# Reading the interface of a minibinder against an IclR family regulator

The starting design is a 69-residue minibinder that lays its second strand alongside a strand of its target, an IclR family transcriptional regulator from Pseudomonadota. Every structure and binding outcome here is a model's prediction, with nothing measured.

Target sequence: MATTEQAETEGRGSGVRAYSAPALEKGFDILELLAEEPGGLTISEIAARLGRSISEVFRVIIVMERRLWLRKDPGSDRYSVTYRALDVAFRATPAQTLSQAAAPVMFDLAASINQSCHLVIRAQDRGIVVHRQESPAAVGFAIRLGTAVDLAASCSGHVLLAFTPEDRQRQILIGLLGVGPALRSALQRLKIVRAQGFEMQPSARTNGVTDLSYPVFGFDGQVAAAMTIPFLAMIDGSQLTDLDQTRETLRNAAARLSAELGAPADVNGAA

Starting binder: GKMHRYRVLAHLVPADPSETAPPHDLILHVEVPEDEVDRAPEILRAEAEREAAELNHRVKGNPAIERLD

Modelled complex:
Amino acid sequence: MATTEQAETEGRGSGVRAYSAPALEKGFDILELLAEEPGGLTISEIAARLGRSISEVFRVIIVMERRLWLRKDPGSDRYSVTYRALDVAFRATPAQTLSQAAAPVMFDLAASINQSCHLVIRAQDRGIVVHRQESPAAVGFAIRLGTAVDLAASCSGHVLLAFTPEDRQRQILIGLLGVGPALRSALQRLKIVRAQGFEMQPSARTNGVTDLSYPVFGFDGQVAAAMTIPFLAMIDGSQLTDLDQTRETLRNAAARLSAELGAPADVNGAA
Amino acid sequence: GKMHRYRVLAHLVPADPSETAPPHDLILHVEVPEDEVDRAPEILRAEAEREAAELNHRVKGNPAIERLD
């Protein structure tokens, strides 16, 4: 006979106001801002974007640069994020093993179809891009590494959810969509994805792009990732394969990665 | 004339400013004539903006430019 009264009294704690680390918060703000700027920003641009003085930003940047999280281009005086952030994240997360196994498979895939591809894992209520292989073509379109994607709406998210056990799948979707017509529609779409073994949907925001995604299974037979191609239909014909050929090649690449991860052969059979 | 190869990486956002979207990159490989190398940043940004427009996107910020040869 459990009581639910304790949740209300705990919401009145004042501990949040007692803890402040302004320099650390500025450091994260700077890091996250620069992550969105591949060409980098000057100190005055960073300060303006964050609504802070140049001297505030400078004091933090000196530390970040000394610790090799940022570098300054001497020609332009623009700061950018170094590989230090990737190195720390790579050593700290289980995604390192998956990304290392995926790299040769996805390199071969991108080269054979002349398209970019990426690998998405589920992290709580979102998908996270953990590996990206650029198209070798003159024009490539690719999602940024580390991007969070919507599980309920994205092509990758549909694949991740469709191959998640039904009780967990429903729990996640209720958290994202609530109970009602949106939930019912999502569950019906996921049944289709599970039955056909993949998802394919035209991009809502990018002309000429159709997203394709297949599940990758781990050694425990559970979905470990979604392997996804933003198929770009190039007028000049530089893509090597059409949409159907690309889908077949993606299916084989996803199956190859699943085998590399030790997946039982019978989990790939339905596709 | 001699040509020089560049790799251009540009962050894209949807052309409609009211839309939010996951960040995407445009990656281009562009050749610039040797007599235009001093103007390469302008040329390469213009190329990136043109390609982004074809995708119903626009370039956010300054592209990253790398000379390959």

Residues belong to the binder unless marked as the target's. P23, D25, I27 and H29 form backbone hydrogen bonds with target R144, A142, G140 and A138, respectively. L12, H24 and L55 gather around target F141, while R7, E19, D25 and K60 form salt bridges with target E134, R205, R132 and E36, in that order. Each candidate is built on the best design so far, the baseline, and compared with it.

## The paired strand and its surroundings

Checked in silico, D25V with L26H and A64L looks like a large downgrade and is dropped. In the baseline, D25 pairs with target R132, L26 grazes target V139 and G140, and A64 rests on target P38. The candidate cannot be placed reliably, so its contacts are unknown. Losing an acid beside an arginine is a plausible cost, but any of the three mutations could contribute.

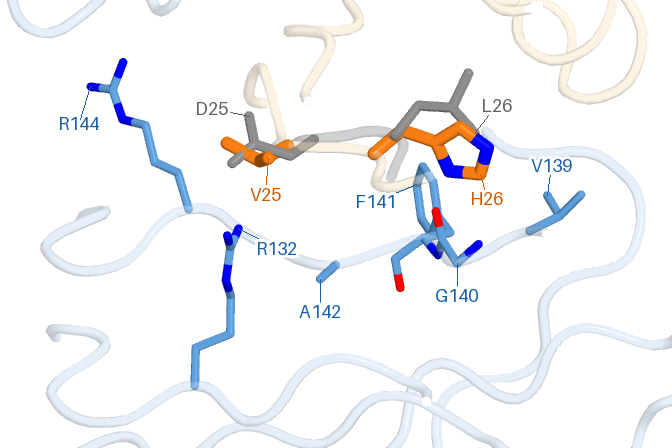
D25V and L26H, overlaid on the earlier pose near target R132, V139 and A142, with old side chains gray, new ones orange and target residues blue. Only one of the repeated predictions is pictured each time, with dashes for its possible hydrogen bonds; the text follows the consensus of the predictions, so the two can differ.

The predicted affinity of the R7K, L55P candidate falls far below the baseline's, again without a dependable pose. Lysine keeps the charge that R7 offers target E134, though with different geometry. L55 sits in the helix, against target F141 and T206, with a backbone bond to target N207. Proline tends to disrupt helices, making it the likelier culprit, and neither mutation is kept.

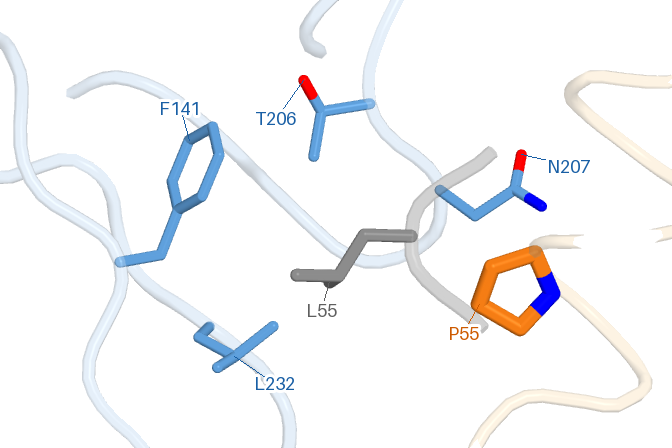
L55P, overlaid on the earlier pose beside target F141, T206, N207 and L232.

With P23L, the modelled interface is better, and this becomes the baseline. Leucine keeps the second strand's backbone bond and packing with target R144 but gives up target T147. D25 gains a salt bridge to target R144, while H11, T20 and L55 lose hydrogen bonds. Removing the rigid proline may let the strand settle more favorably around that arginine.

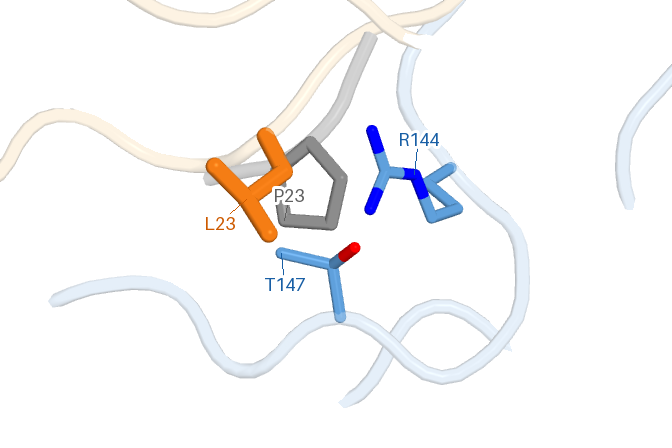
P23L beside target R144 and T147.

If P22Q is made, the binder is expected to bind worse, so proline stays. This loop residue lies against target I143 and V149, whereas glutamine contacts target T147. Packing of E19 on target R205 and D25 on target R132 also disappears, so the cost may extend beyond the mutated site.

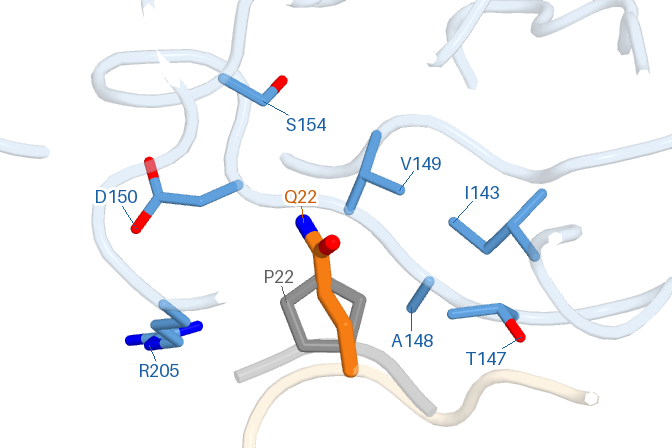
P22Q among target I143, T147, V149 and R205.

H24Y looks like a wash in silico and is not adopted. Both rings reach from the second strand to target F141, A142 and I143, although the backbone bond from position 24 to target R144 is lost. L55 recovers its bond to target N207, while nearby packing is reshuffled. The gains and losses may simply cancel.

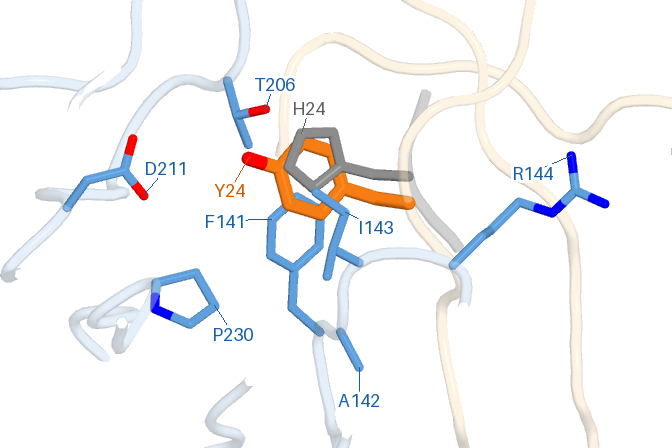
H24Y beside target F141, A142, I143 and R144.

## The loops and the helix

Computed affinity for H57M with N62I is on par with the baseline, which stays. H57, in the third strand, leans on target T206, and loop residue N62 makes backbone bonds to target E37 and G39. Both replacements hardly reach the target, while T20 and L55 regain bonds to target R205 and N207. Either the old contacts matter little or these bonds compensate.

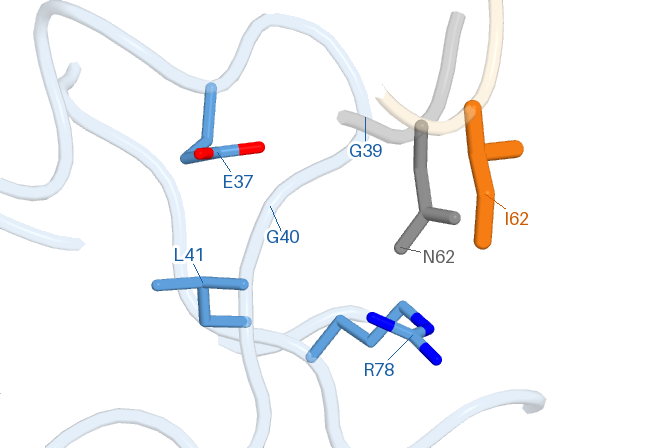
N62I near target E37, G39, L41 and R78.

The predicted interface improves with A21D and E54H, and both are carried forward. In the loop, A21 only brushes target R205, and D21 has no stable partner. In the helix, position 54 goes from grazing target N207 to forming a backbone bond with it, and L55 bonds to it again too. P22 also gains a backbone bond to target R144. A better seated helix is a reasonable explanation, though neither mutation is tested alone.

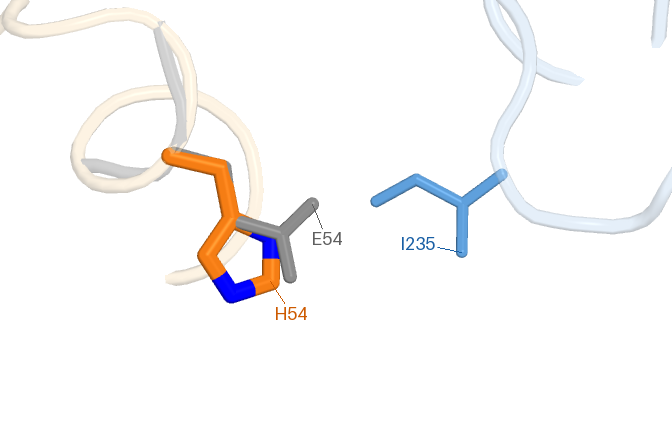
E54H beside target I235.

Made on this new baseline, H24Y is predicted to weaken binding and is set aside. Tyrosine keeps target F141 and I143 but loses histidine's contact with target A142. Target R144 also loses its bond from P22 and its packing with D25. A mutation that was neutral earlier now costs something, suggesting that the larger ring's fit depends on its neighbors.

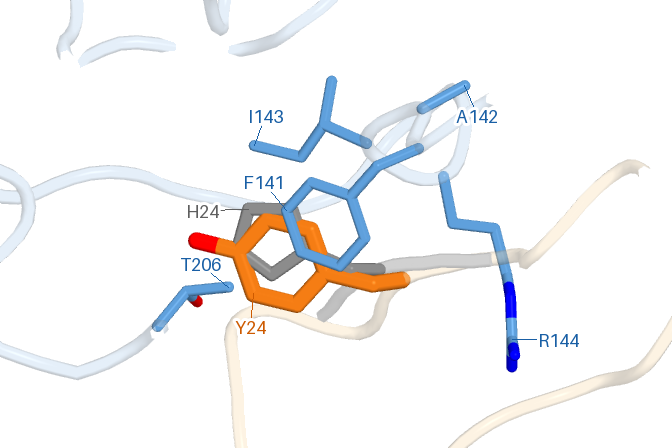
H24Y with target F141, A142, I143, R144 and T206.

Run in silico, L12V, P22A and L55R together look like a major step down and are discarded. No reliable bound arrangement emerges. In the baseline, both leucines touch target F141, and P22 contacts target E36 and R144. Shortening one leucine and replacing the other with a charged residue probably spoils the nonpolar cover over the phenyl ring.

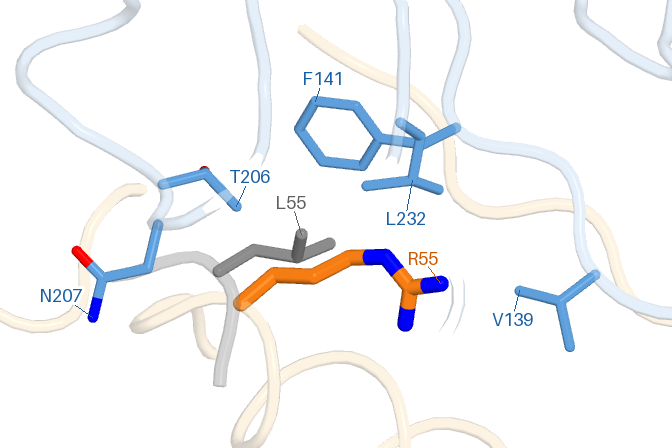
L55R near target V139, F141, T206 and N207.

## The flanks of the paired strand

In silico, the affinity of the H11S, E51L, A64I candidate matches the baseline's, so nothing is adopted. In the first strand, serine gives up histidine's contacts with target A35, E36 and P38 and only skims target R144. Position 64, in the fourth strand, also leaves target P38. Meanwhile, L51 in the helix packs against target V139 and I235, where glutamate made little contact, and D25 gains a salt bridge to target R144. These gains may offset the losses.

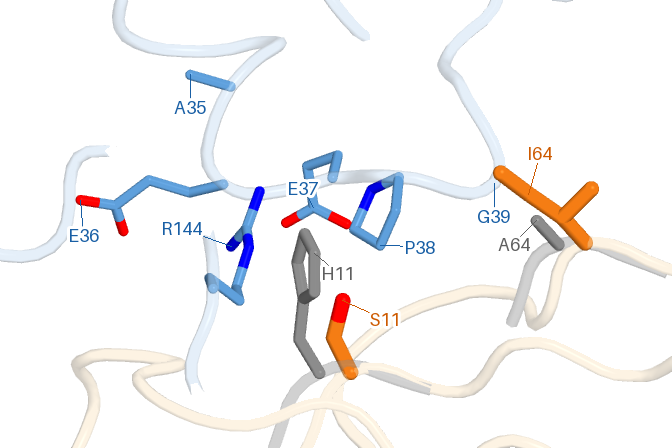
H11S and A64I near target A35, E36, P38 and R144.

For P22E, H24Y and K60E together, the computed interface is better, and all three join the baseline. Loop residue K60 has no lasting contact, whereas E60 forms a salt bridge with target R144. Y24 covers target F141, A142 and I143 and now reaches target P230. E22 trades proline's contacts with target E36 and R144 for glancing ones around target V149, while L12 gains a backbone bond to target R144. The new charge pair and broader packing could both help, but tyrosine alone was neutral or worse on earlier baselines, so it cannot simply take the credit.

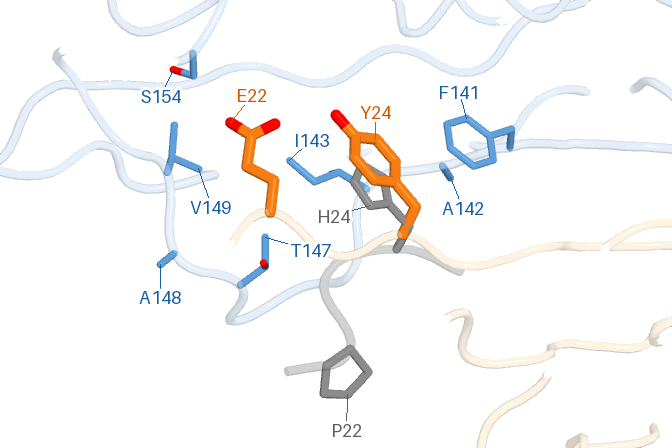
H24Y and P22E among target F141, I143, T147 and V149.

If E51W and N56S are made, the binder is expected to bind better, and both are kept. Tryptophan contacts target V139 as glutamate does, but a broad ring should suit that nonpolar side chain better than a carboxylate. Loop position 56 stays at the fringe of target R205 and N207. Elsewhere, target R205 gains a backbone bond from D16 and a salt bridge from D21, which releases target T147. Part of the benefit may therefore be indirect.

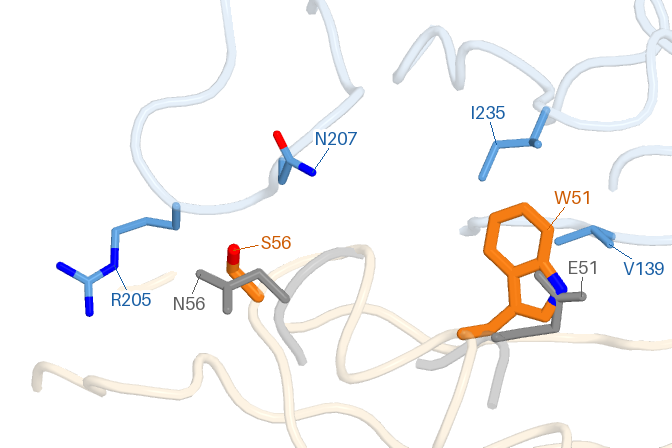
E51W and N56S near target V139, R205, N207 and I235.

## The strand and helix around target F141

L23P with H54E looks like a large downgrade in silico, so neither reversion is retained. Proline preserves the pairing with target R144 but replaces a backbone bond to target T147 with packing. Glutamate loses histidine's backbone bond to target N207 and most of its contact with target I235, and D16 lets go of target R205. This agrees with the earlier gains in the opposite direction, without separating the two positions.

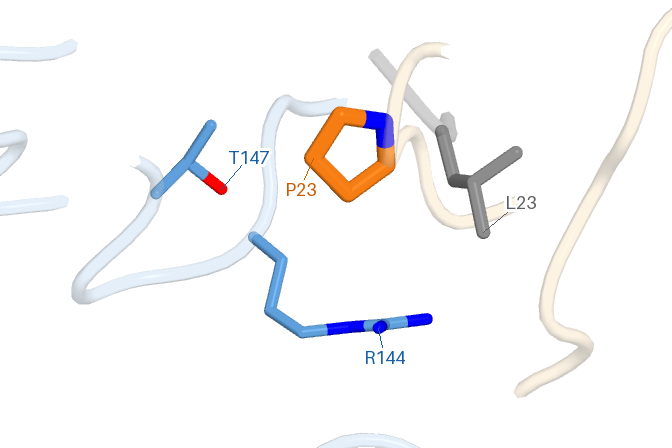
L23P beside target R144 and T147.

Predicted affinity drops steeply with L55N, and leucine stays. Asparagine is similar in size but polar, and it loses the packing on target F141 and T206 along with the backbone bond to target N207. D16 and D21 also disengage from target R205. W51 picks up target F141 and L232, evidently without making up the difference. As a single mutation, this is the clearest evidence that position 55 favors a nonpolar side chain.

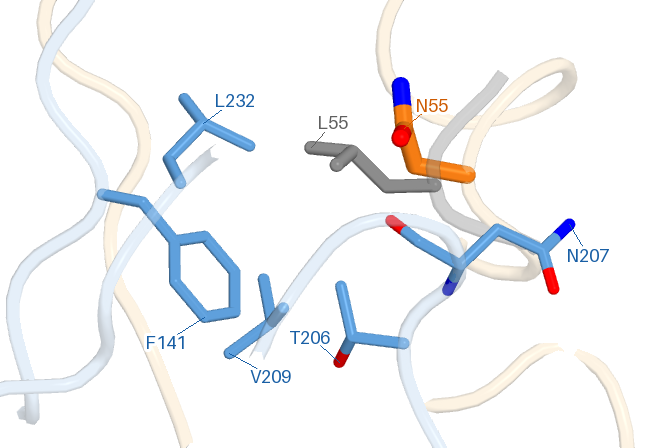
L55N among target F141, T206, N207 and L232.

The modelled interface for D21L, Y24T and E60L is far worse, leaving the baseline unchanged. The two leucines remove the salt bridges to target R205 and R144 and find no steady contacts of their own. Threonine retains only target F141 from the patch that tyrosine covers. E22 does pair with target R205, but that apparently cannot replace two acids and a ring.

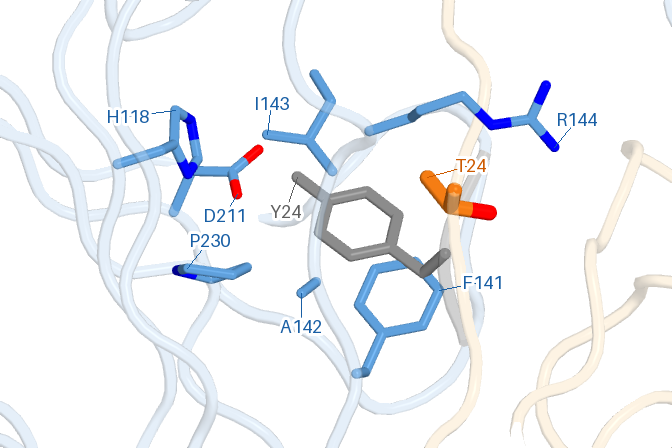
Y24T near target F141, A142, I143 and P230.

With L23H and I27L, the binder is expected to bind much worse, and both are rejected. Both positions keep their strand pairing. Histidine, however, loses leucine's packing on target R144 and its backbone bond to target T147, while L27 keeps target E134 and adds packing on target G140. D16 and D21 again lose target R205. Those losses may explain the drop, though replacing a strand-favoring isoleucine could also matter.

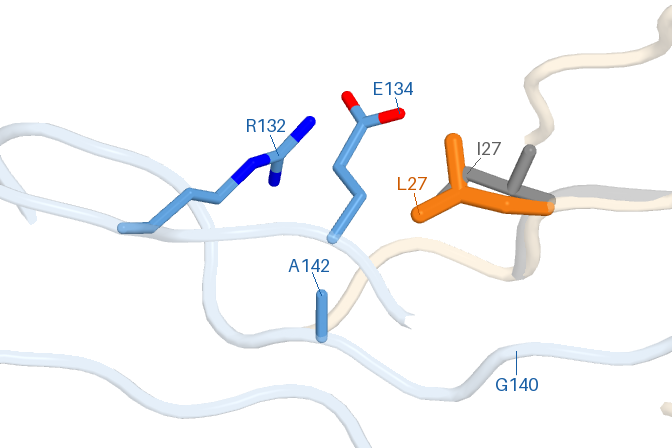
I27L near target R132, E134 and G140, with the old binder overlaid on the new pose.

Checked in silico, H11Y with L55A looks like a severe downgrade and is left out. Tyrosine rests on target R144 just as histidine does. Alanine keeps target F141 and the backbone bond to target N207 but no longer reaches target T206, and D16 and D21 detach from target R205. Since alanine suits helices, lost bulk is a plausible cause, although H11Y cannot be cleared.

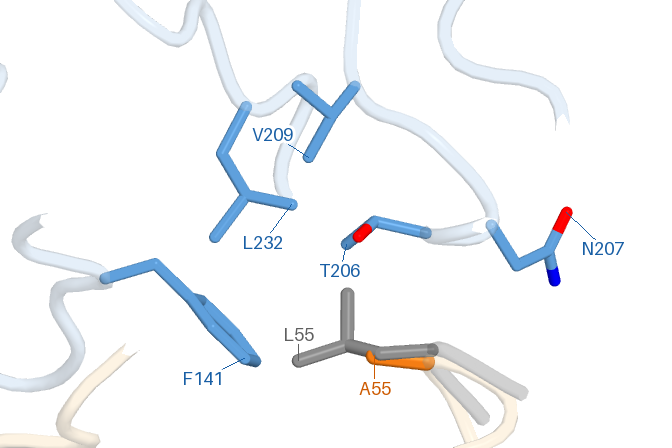
L55A among target F141, T206, N207 and L232.

## The whole interface

The best design is the one produced by the E51W, N56S candidate, which also carries A21D, P22E, P23L, H24Y, E54H and K60E. It is predicted to bind far better than the start, with a confidently modelled interface.

Final binder: GKMHRYRVLAHLVPADPSETDELYDLILHVEVPEDEVDRAPEILRAEAERWAAHLSHRVEGNPAIERLD

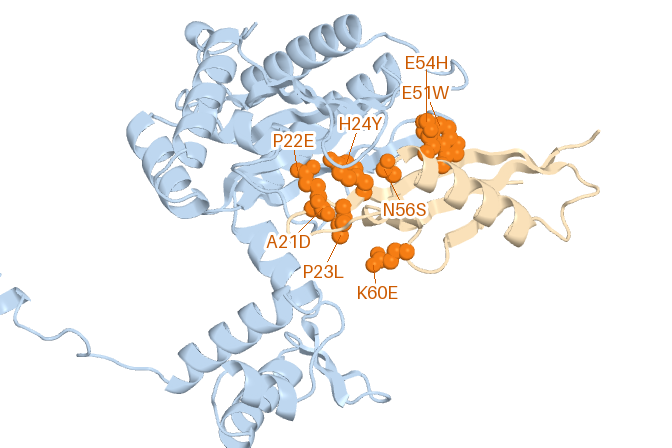
The final complex, with the target pale blue, the binder pale orange and side chains that differ from the start as orange spheres.

The predictions favor a binder that pairs L23, D25, I27 and H29 with the backbone of target residues 138 to 144 and surrounds target F141 with L12, a ring at position 24 and L55. Leucine at 23 and at 55 has the most direct support. Y24, W51 and H54 extend the packing to target P230, V139 and I235, though each appears in an improvement only alongside other mutations. Around this core, the favored design places acids at 21, 25 and 60 against target R205, R132 and R144, with R7 facing target E134. Contacts near target P38 seem more negotiable.

The predictions argue against proline at 23, against a polar, charged, small or helix-breaking residue at 55, and against combinations that strip away those acids or the ring at 24. They also favor rechecking a mutation whenever its neighbors change, since the same side chain can fare differently on a new baseline.